# Designing a minibinder against a CheY-like chemotaxis protein

The target was a CheY-like chemotaxis protein from Paraburkholderia.

Target sequence: MEPGTDIQGRRVLIVEDDFVVAQALCGLIEDAGAKVIGPIGWLDEALAYVRSNEDKFDSAVLDVNLHGEKSYAIADWLVERNVRFVFTTGYGADALDPAYASYPRCEKPFDPHVLFRAIASRAP

Starting binder sequence: MLSPREVLERLREQYGEQGIEMIRRIARGSEPAREKRVELIEYLRRKYGFSYEQARAVLEVARQ

The two are predicted to dock like this:
């Protein structure tokens, strides 16, 4: 196991609008010994969830685009509460707004080492 | 019209082996919830404009 990729025992919120991608994420995360929260595919549902359930998860995997809407409001909420997360981008790099370009990201299809390293550490 | 094998190949191209393996797990019923198979069928119907039977045919090939 590479250093900093152990997510065993984590509770990972998945925000992803594509059924196949969401299921692939669930499999990767569960196979690594973590619990999946979600997946949630709509921006407004994900916002409502994080605001009412902040004690239920400790990290997140966050699709940049949710049915054509950017997920930045969720990222802002996560940053404010010091929750580790990784953006996921589509096949071919989705452009991130420069204000968000410094956050971790992982292209689809996922490299488990990149994905897990992004969420395994406690928030900086 | 795409055959079931052609659909699975397009899904492999789009999602890689990770996605195909998850599709096969769902099709084989190795997950305990039958709701995932229903969702996969509806996903395929929306994505390709399939009838229920056409989407089920993809799952049958994926089970193999």
């Amino acid at each position: 196991m590479e250093p900093g990729t152990d997510i065993q025992g984590r509770r990972v919120l998945i925000v992803e609008d594509d059924f196949v991608v969401a299921q692939a994420l669930c499999g990767l995360i569960e196979d690594a010994g973590a619990k999946v929260i979600g997946p949630i595919g709509w921006l407004d549902e994900a916002l409502a969830y994080v605001r009412s359930n902040e004690d239920k998860f400790d990290s997140a995997v966050l699709d940049v685009n949710l049915h054509g809407e950017k997920s930045y409001a969720i990222a802002d909420w996560l940053v404010e509460r010091n929750v580790r997360f990784v953006f996921t981008t589509g096949y071919g790099a989705d452009a991130l707004d420069p204000a968000y370009a410094s956050y971790p990201r992982c292209e689809k299809p996922f490299d488990p080492h990149v994905l897990f390293r992004a969420i395994a550490s406690r928030a900086p | 019209m795409l055959s079931p094998r052609e659909v699975l190949e397009r899904l492999r191209e789009q999602y890689g082996e990770q996605g195909i393996e998850m599709i096969r797990r769902i099709a084989r019923g190795s997950e305990p919830a039958r709701e995932k198979r229903v969702e996969l069928i509806e996903y395929l119907r929306r994505k390709y404009g399939f009838s229920y039977e056409q989407a089920r045919a993809v799952l049958e090939v994926a089970r193999q």

All structures and outcomes described here were predicted by computation, and none was measured in an experiment.

## Mutant 1: Lys36Ala

Next to the template (the best design so far, here the starting binder), the Lys36Ala mutant was predicted to bind worse. Lys36, in the binder's third helix, had only grazed target Phe19 and Gln23, yet with alanine there the complex could not be modelled reliably. The long lysine side chain may have mattered more than those light contacts suggested.

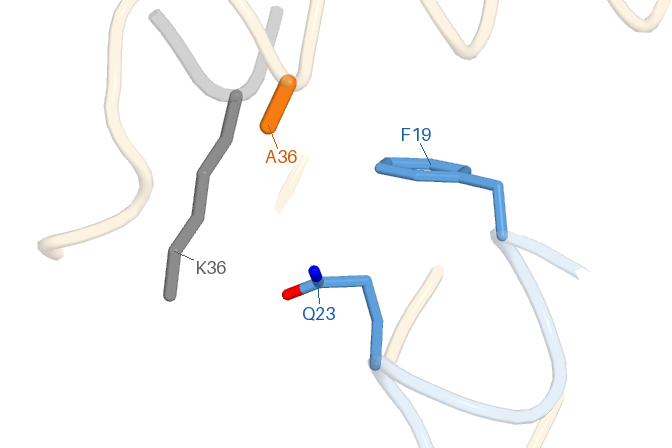
Lys36Ala beside target Phe19 and Gln23, with the old side chain gray, the new one orange and target residues blue. Dashes in these pictures mark polar contacts in a single prediction; the discussion ignores those that don't recur across predictions.

## Mutant 2: Tyr15Arg, Gln18Asn and Ile23Val

Judged against the template, Tyr15Arg, Gln18Asn and Ile23Val together diminished predicted binding. In the binder's first helix, Tyr15 had hydrogen-bonded to target Asp18 and lain against it, Val20 and Val21. In the second helix, Gln18 had hydrogen-bonded to the backbone of target Phe110, and Ile23 had rested on target Val20.

The mutant had no dependable binding arrangement. Placing a charge beside the valines and shortening the other two side chains could each have contributed.

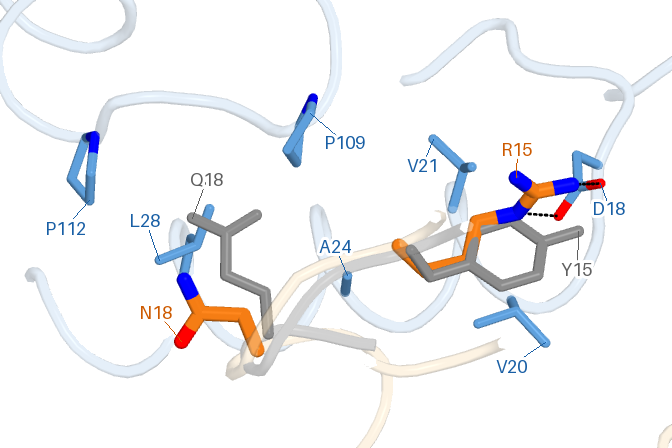
Tyr15Arg and Gln18Asn with target Asp18, Val20, Val21, Ala24 and Leu28.

## Mutant 3: Tyr15Leu

The predicted effect of Tyr15Leu on binding was strongly favorable, and this mutant became the template. Leucine gave up the hydrogen bond to target Asp18 but kept the contacts with Val20 and Val21 and also reached Ala24. Meanwhile Tyr43, in the binder's third helix, moved against Asp18 and took over the hydrogen bond.

The likely lesson was a division of labor: an aliphatic side chain suited the nonpolar valines, while another residue satisfied the aspartate.

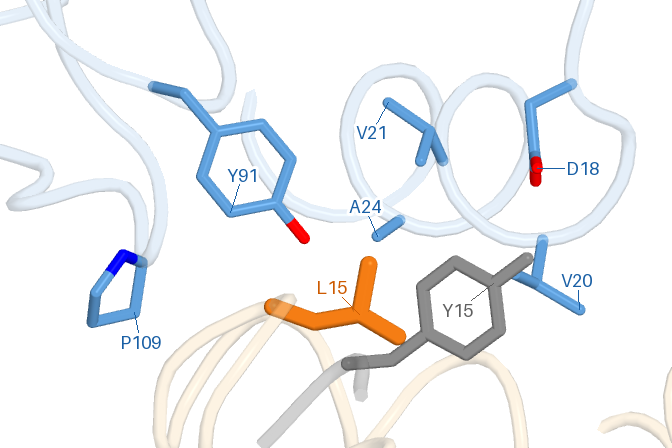
Tyr15Leu with target Asp18, Val20, Val21 and Ala24.

## Mutant 4: Gln18Ala and Met22Ala

Adding Gln18Ala and Met22Ala was expected to make binding tighter, and both were carried forward. Binder Gln18 no longer bonded to target Phe110 in the template and simply lay against Leu28, a contact that alanine preserved. Binder Ala22 kept methionine's contact with target Gln23 and added Ala24.

Elsewhere, binder Leu15 lost its hold on target Ala24, and Leu40 and Tyr43 eased away from target Phe19. Small side chains may have let the second helix sit more comfortably on the target, although neither substitution was tried alone.

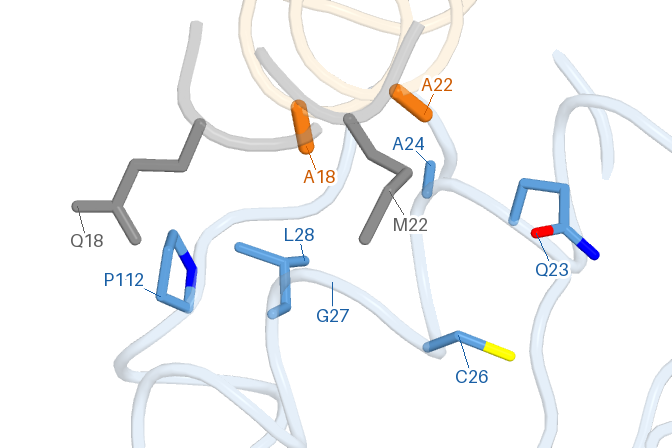
Met22Ala and Gln18Ala with target Gln23, Ala24, Gly27 and Leu28.

## Mutant 5: Ala18Val and Leu40Tyr

Incorporating Ala18Val and Leu40Tyr sharply reduced predicted affinity, and no trustworthy model of the complex emerged. Binder Ala18 had sat against target Leu28, while Leu40, in the third helix, had only brushed target Phe19 and Val20. Valine branches close to the backbone and is less at home in a helix than alanine, and tyrosine is bulkier than leucine. Either could have disturbed the fit.

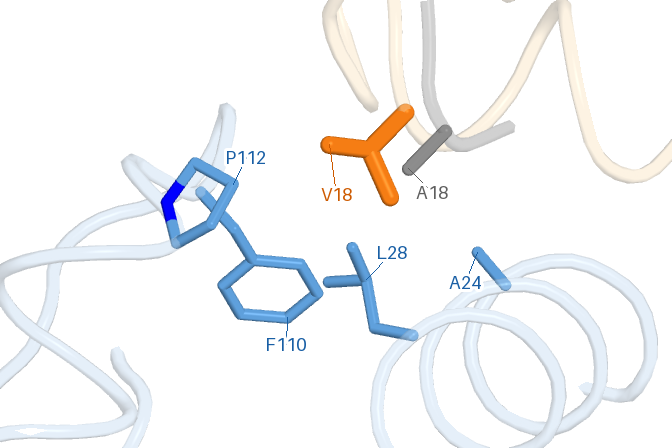
Ala18Val with target Ala24, Leu28, Phe110 and Pro112.

## Mutant 6: Ile26Glu and Tyr43Glu

The computed outcome of Ile26Glu and Tyr43Glu was a large loss in engagement of the target. Ile26, in the binder's second helix, had covered target Phe19 and Gln23, and Tyr43 had touched target Val20 while hydrogen-bonding to Asp18.

The mutant could not be placed with confidence. Presumably one glutamate brought a charge against the phenylalanine ring and the other faced a like-charged aspartate, but their separate costs were unknown.

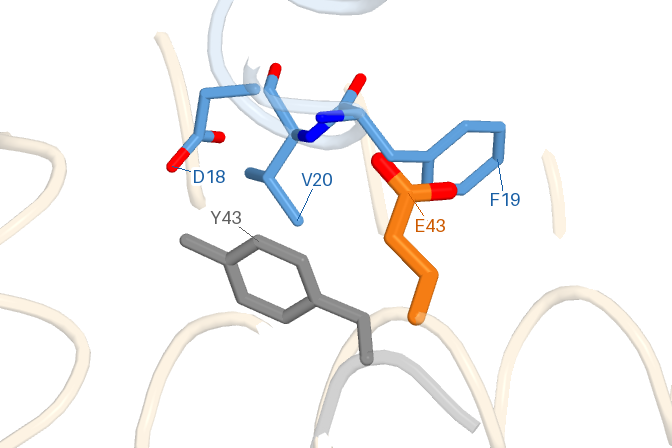
Tyr43Glu laid onto the template's pose, with target Asp18, Phe19 and Val20.

## Mutant 7: Ile23Ser, Arg25Lys and Leu40Arg

Next to the template, the mutant carrying Ile23Ser, Arg25Lys and Leu40Arg was predicted to bind far worse, with no reliable bound structure. Binder Ile23 had leaned on target Val20, Arg25 in the second helix had formed a salt bridge with target Asp31, and Leu40 had lain at the edge of target Phe19 and Val20.

Lysine at least retained the positive charge. Serine and arginine made nonpolar positions polar, which seemed the likelier problem, although the three changes were not separated.

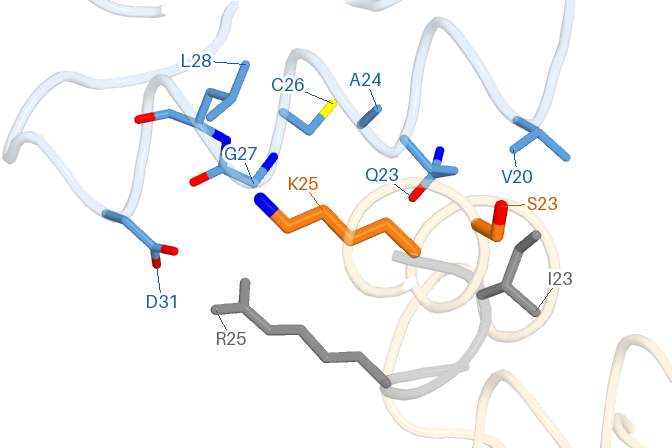
Arg25Lys and Ile23Ser laid onto the template's pose, with target Val20, Gln23, Gly27 and Asp31.

## Mutant 8: Leu40Ile

Judged against the template, Leu40Ile conferred diminished binding in the prediction. Isoleucine settled against target Phe19, whereas leucine had only skimmed Phe19 and Val20, so the contacts did not explain the loss. One possibility was that leucine's shape better suited the binder's own helical packing.

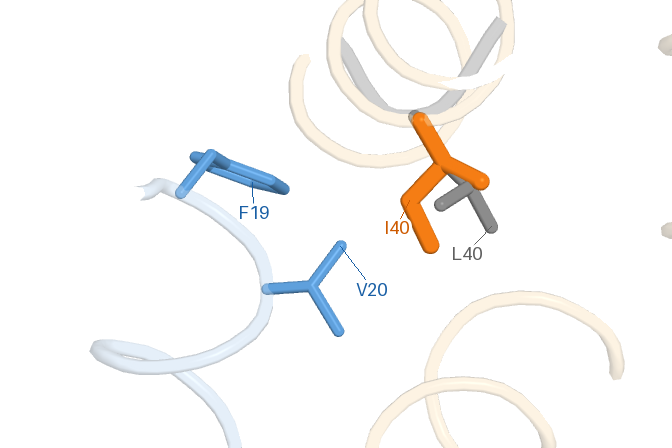
Leu40Ile with target Phe19 and Val20.

## Mutant 9: Ala18Asn, Glu39Leu and Leu40Phe

The combined effect of Ala18Asn, Glu39Leu and Leu40Phe on modelled binding was unfavorable. Locally, little seemed amiss. Binder Asn18 still met target Leu28, Leu39 in the third helix touched target Phe19 as glutamate had, and Phe40 pressed more fully on Phe19 and Val20.

The losses lay elsewhere. Binder Ala22 left target Ala24, Ile23 left target Val20, and Tyr43 lost its hydrogen bond to target Asp18. The substitutions may together have shifted the binder, trading useful contacts for local packing.

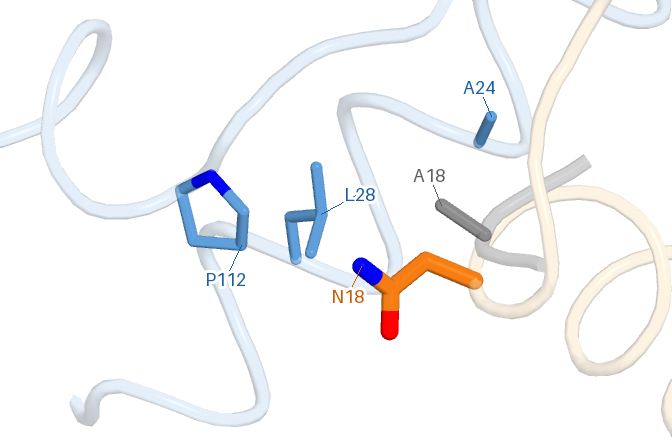
Ala18Asn with target Ala24, Leu28 and Pro112.

## Mutant 10: Gln14Glu and Arg25Pro

Adding Gln14Glu and Arg25Pro was expected to make binding weaker. In the binder's first helix, Glu14 kept glutamine's contact with target Tyr91 and added a backbone hydrogen bond to it. Binder Leu40 also closed on target Phe19.

Pro25, however, made no lasting contact with the target, and the salt bridge to target Asp31 was gone. That loss, along with proline's tendency to disrupt helices, plausibly outweighed the new contacts.

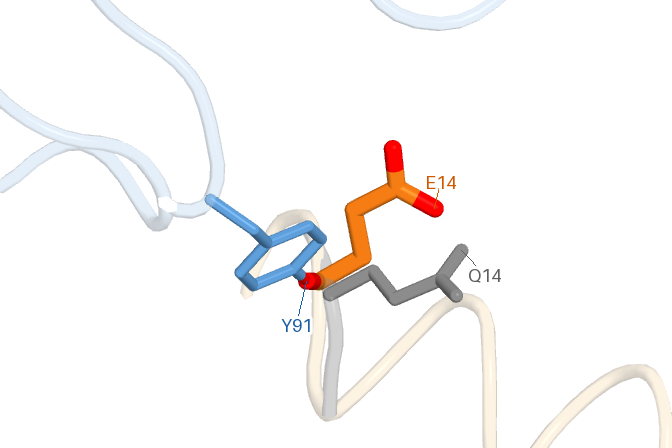
Gln14Glu beside target Tyr91.

## Mutant 11: Ser30Gly

Incorporating Ser30Gly boosted predicted affinity, and the mutant became the template. Position 30 lay in the loop between the binder's second and third helices, and neither residue made persistent contact with the target, so the interface offered no explanation. Glycine tolerates backbone angles that other residues avoid and may have relaxed the turn.

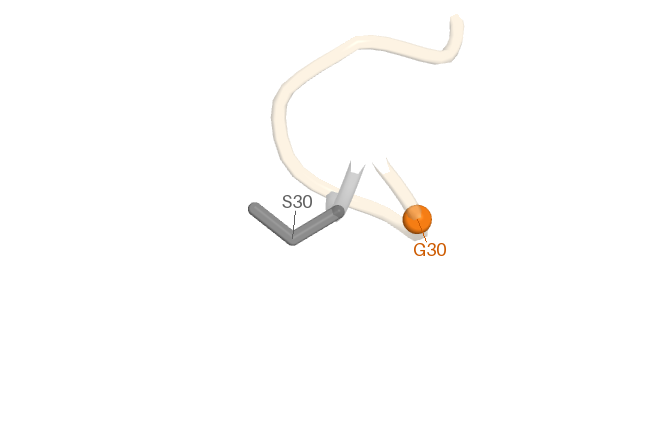
Ser30Gly, with no target residue close enough to be drawn.

## Mutant 12: Glu39Gln

The computed outcome of Glu39Gln was essentially no change in engagement of the target, so the template kept its glutamate. Both side chains lay against target Phe19. Since they are nearly the same shape, this contact probably depended little on the negative charge.

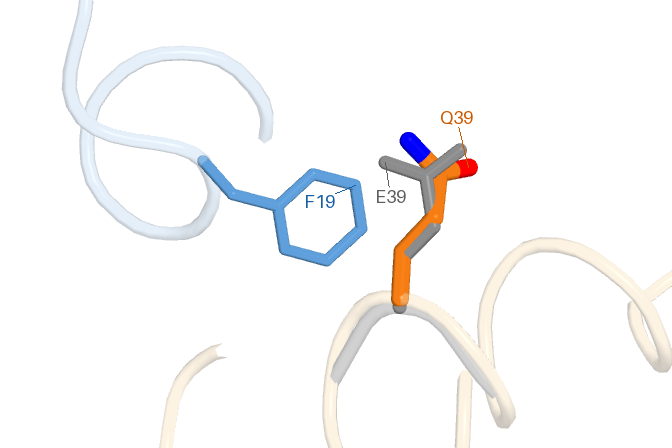
Glu39Gln beside target Phe19.

## Mutant 13: Arg25Gln

Next to the template, the Arg25Gln mutant was predicted to bind worse. The shorter, neutral glutamine could not replace the salt bridge to target Asp31 and found no other steady partner. Because this substitution came alone, it gave the clearest evidence that the charge pair was useful.

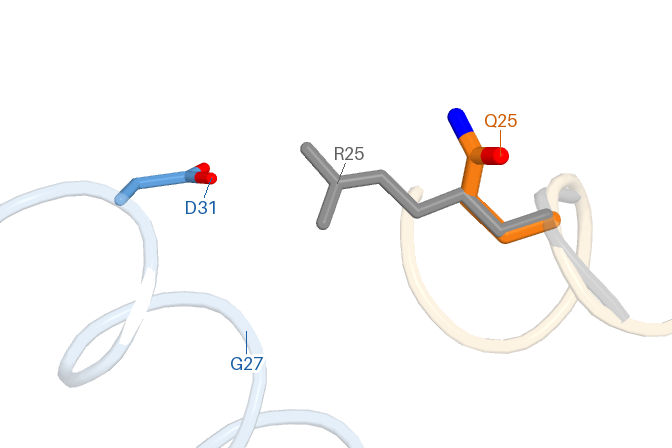
Arg25Gln with target Gly27 and Asp31.

## Mutant 14: Leu15Phe, Leu40His and Tyr43Leu

Judged against the template, Leu15Phe, Leu40His and Tyr43Leu greatly diminished predicted binding and left the bound arrangement uncertain. Binder Leu15 had fitted against target Val20 and Val21, Leu40 had lightly touched target Phe19 and Val20, and Tyr43 had hydrogen-bonded to target Asp18.

The mutant returned an aromatic ring to position 15, put a polar ring at 40 and removed the hydrogen-bond donor at 43. Any of these could have been costly.

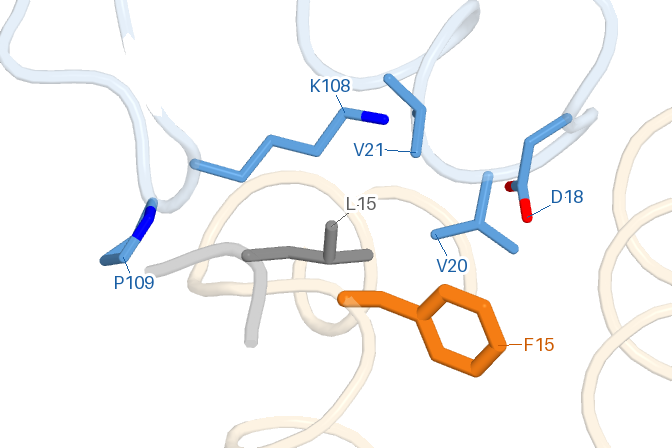
Leu15Phe laid onto the template's pose, with target Asp18, Val20, Val21, Lys108 and Pro109.

## Mutant 15: Glu13Arg, Gln14Leu and Gly19Ala

The predicted effect of Glu13Arg, Gln14Leu and Gly19Ala on binding was favorable, and all three entered the template. Binder Gln14 had by now only glancing contacts with target Tyr91, Lys108 and Pro109, whereas Leu14 rested firmly on Tyr91. Its neighbor Arg13 just reached target Pro109, where glutamate had skimmed both Pro109 and Tyr91. Ala19, in the binder's second helix, stayed at the fringe of target Val20 and Ala24, as glycine had.

Leucine against an aromatic ring was a plausible source of the gain, but so was a helix stabilized by replacing glycine with alanine. No mutant separated these effects.

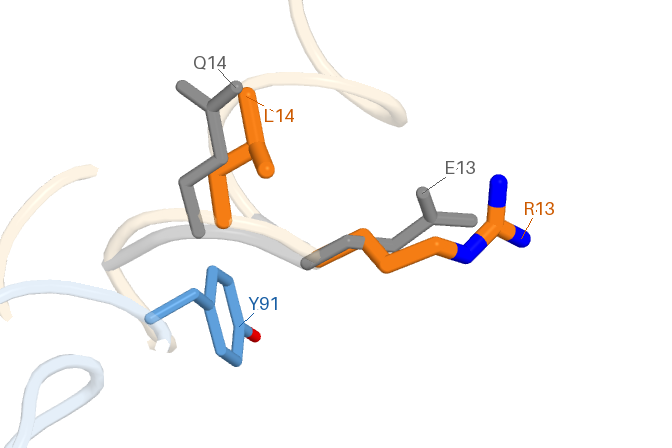
Gln14Leu and Glu13Arg with target Tyr91.

## Mutant 16: Tyr43Phe

Adding Tyr43Phe was expected to make binding much weaker. Phenylalanine reproduced tyrosine's packing against target Asp18, Phe19 and Val20, but without the hydroxyl it could not hydrogen-bond to Asp18. This clean comparison pointed to that bond as a key interaction, perhaps because a carboxylate shielded from water is costly without a partner.

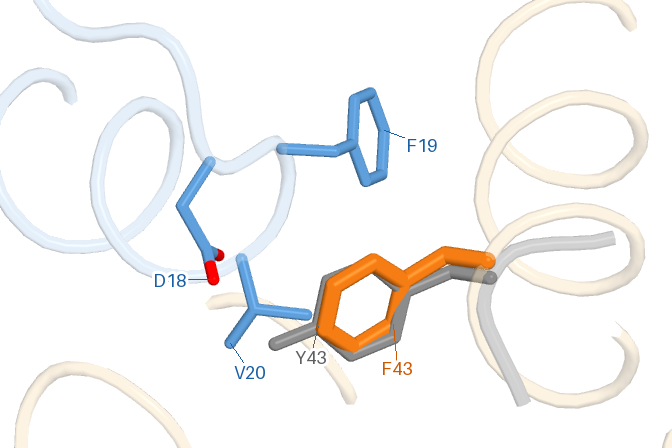
Tyr43Phe with target Asp18, Phe19 and Val20.

## Mutant 17: Glu39Asp, Tyr43Lys and Lys47Asn

Incorporating Glu39Asp, Tyr43Lys and Lys47Asn, all in the binder's third helix, greatly reduced predicted affinity. Asp39 still touched target Phe19, while Asn47 lost lysine's faint contact with target Asp18. Lys43 formed a salt bridge with Asp18 but gave up the ring's packing against Asp18, Phe19 and Val20.

A polar partner for the aspartate was apparently not enough without that packing, although the other two substitutions may have shared the blame.

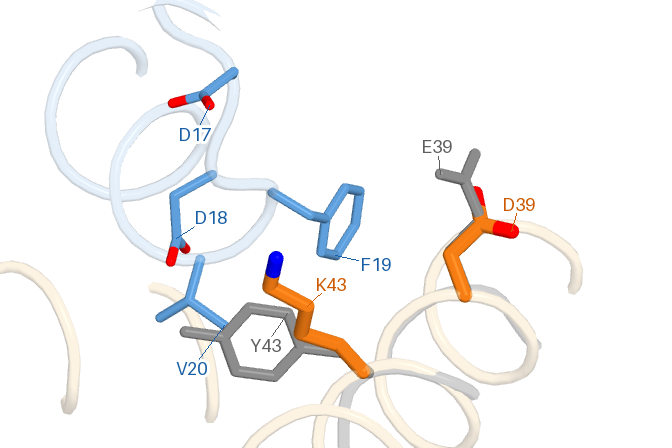
Tyr43Lys and Glu39Asp with target Asp17, Asp18, Phe19 and Val20.

## The final design

The best design overall was mutant 15, which carried Glu13Arg, Gln14Leu, Tyr15Leu, Gln18Ala, Gly19Ala, Met22Ala and Ser30Gly. It had a confidently modelled interface and was predicted to bind far better than the starting binder.

Final binder sequence: MLSPREVLERLRRLLGEAAIEAIRRIARGGEPAREKRVELIEYLRRKYGFSYEQARAVLEVARQ

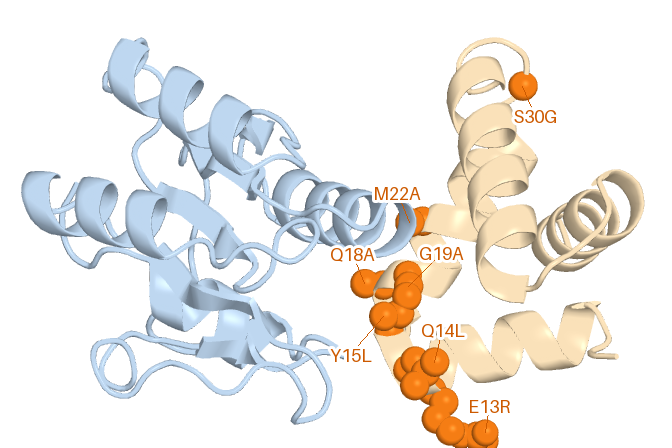
The final complex, with the target pale blue, the binder pale orange and the side chains that differ from the start as orange spheres.

## What this target wanted from a binder

The predictions favored nonpolar cover for the target helix bearing Phe19, Val20 and Val21. Binder Leu15 covered the valines, Ile23 met Val20, and Ile26, Glu39 and Leu40 surrounded Phe19. Binder Lys36 joined them and, in the final model, hydrogen-bonded to target Gln23. Alanines at binder positions 18 and 22 suited the surface formed by target Gln23, Ala24 and Leu28, while Leu14 rested on target Tyr91. Away from the interface, glycine was preferred to serine at binder position 30.

The target's acidic residues at either end of this patch called for specific partners: binder Arg25 for Asp31, and binder Tyr43, offering both a ring and a hydroxyl, for Asp18.

The predictions argued against removing that hydroxyl, neutralizing Arg25 or trimming Lys36 to alanine, although binder position 39 accepted glutamine. Every mutant that replaced Leu40 fared worse. So did those that enlarged Ala18 or put polar or charged side chains at positions 15, 23 or 26, though these warnings came only from combined substitutions.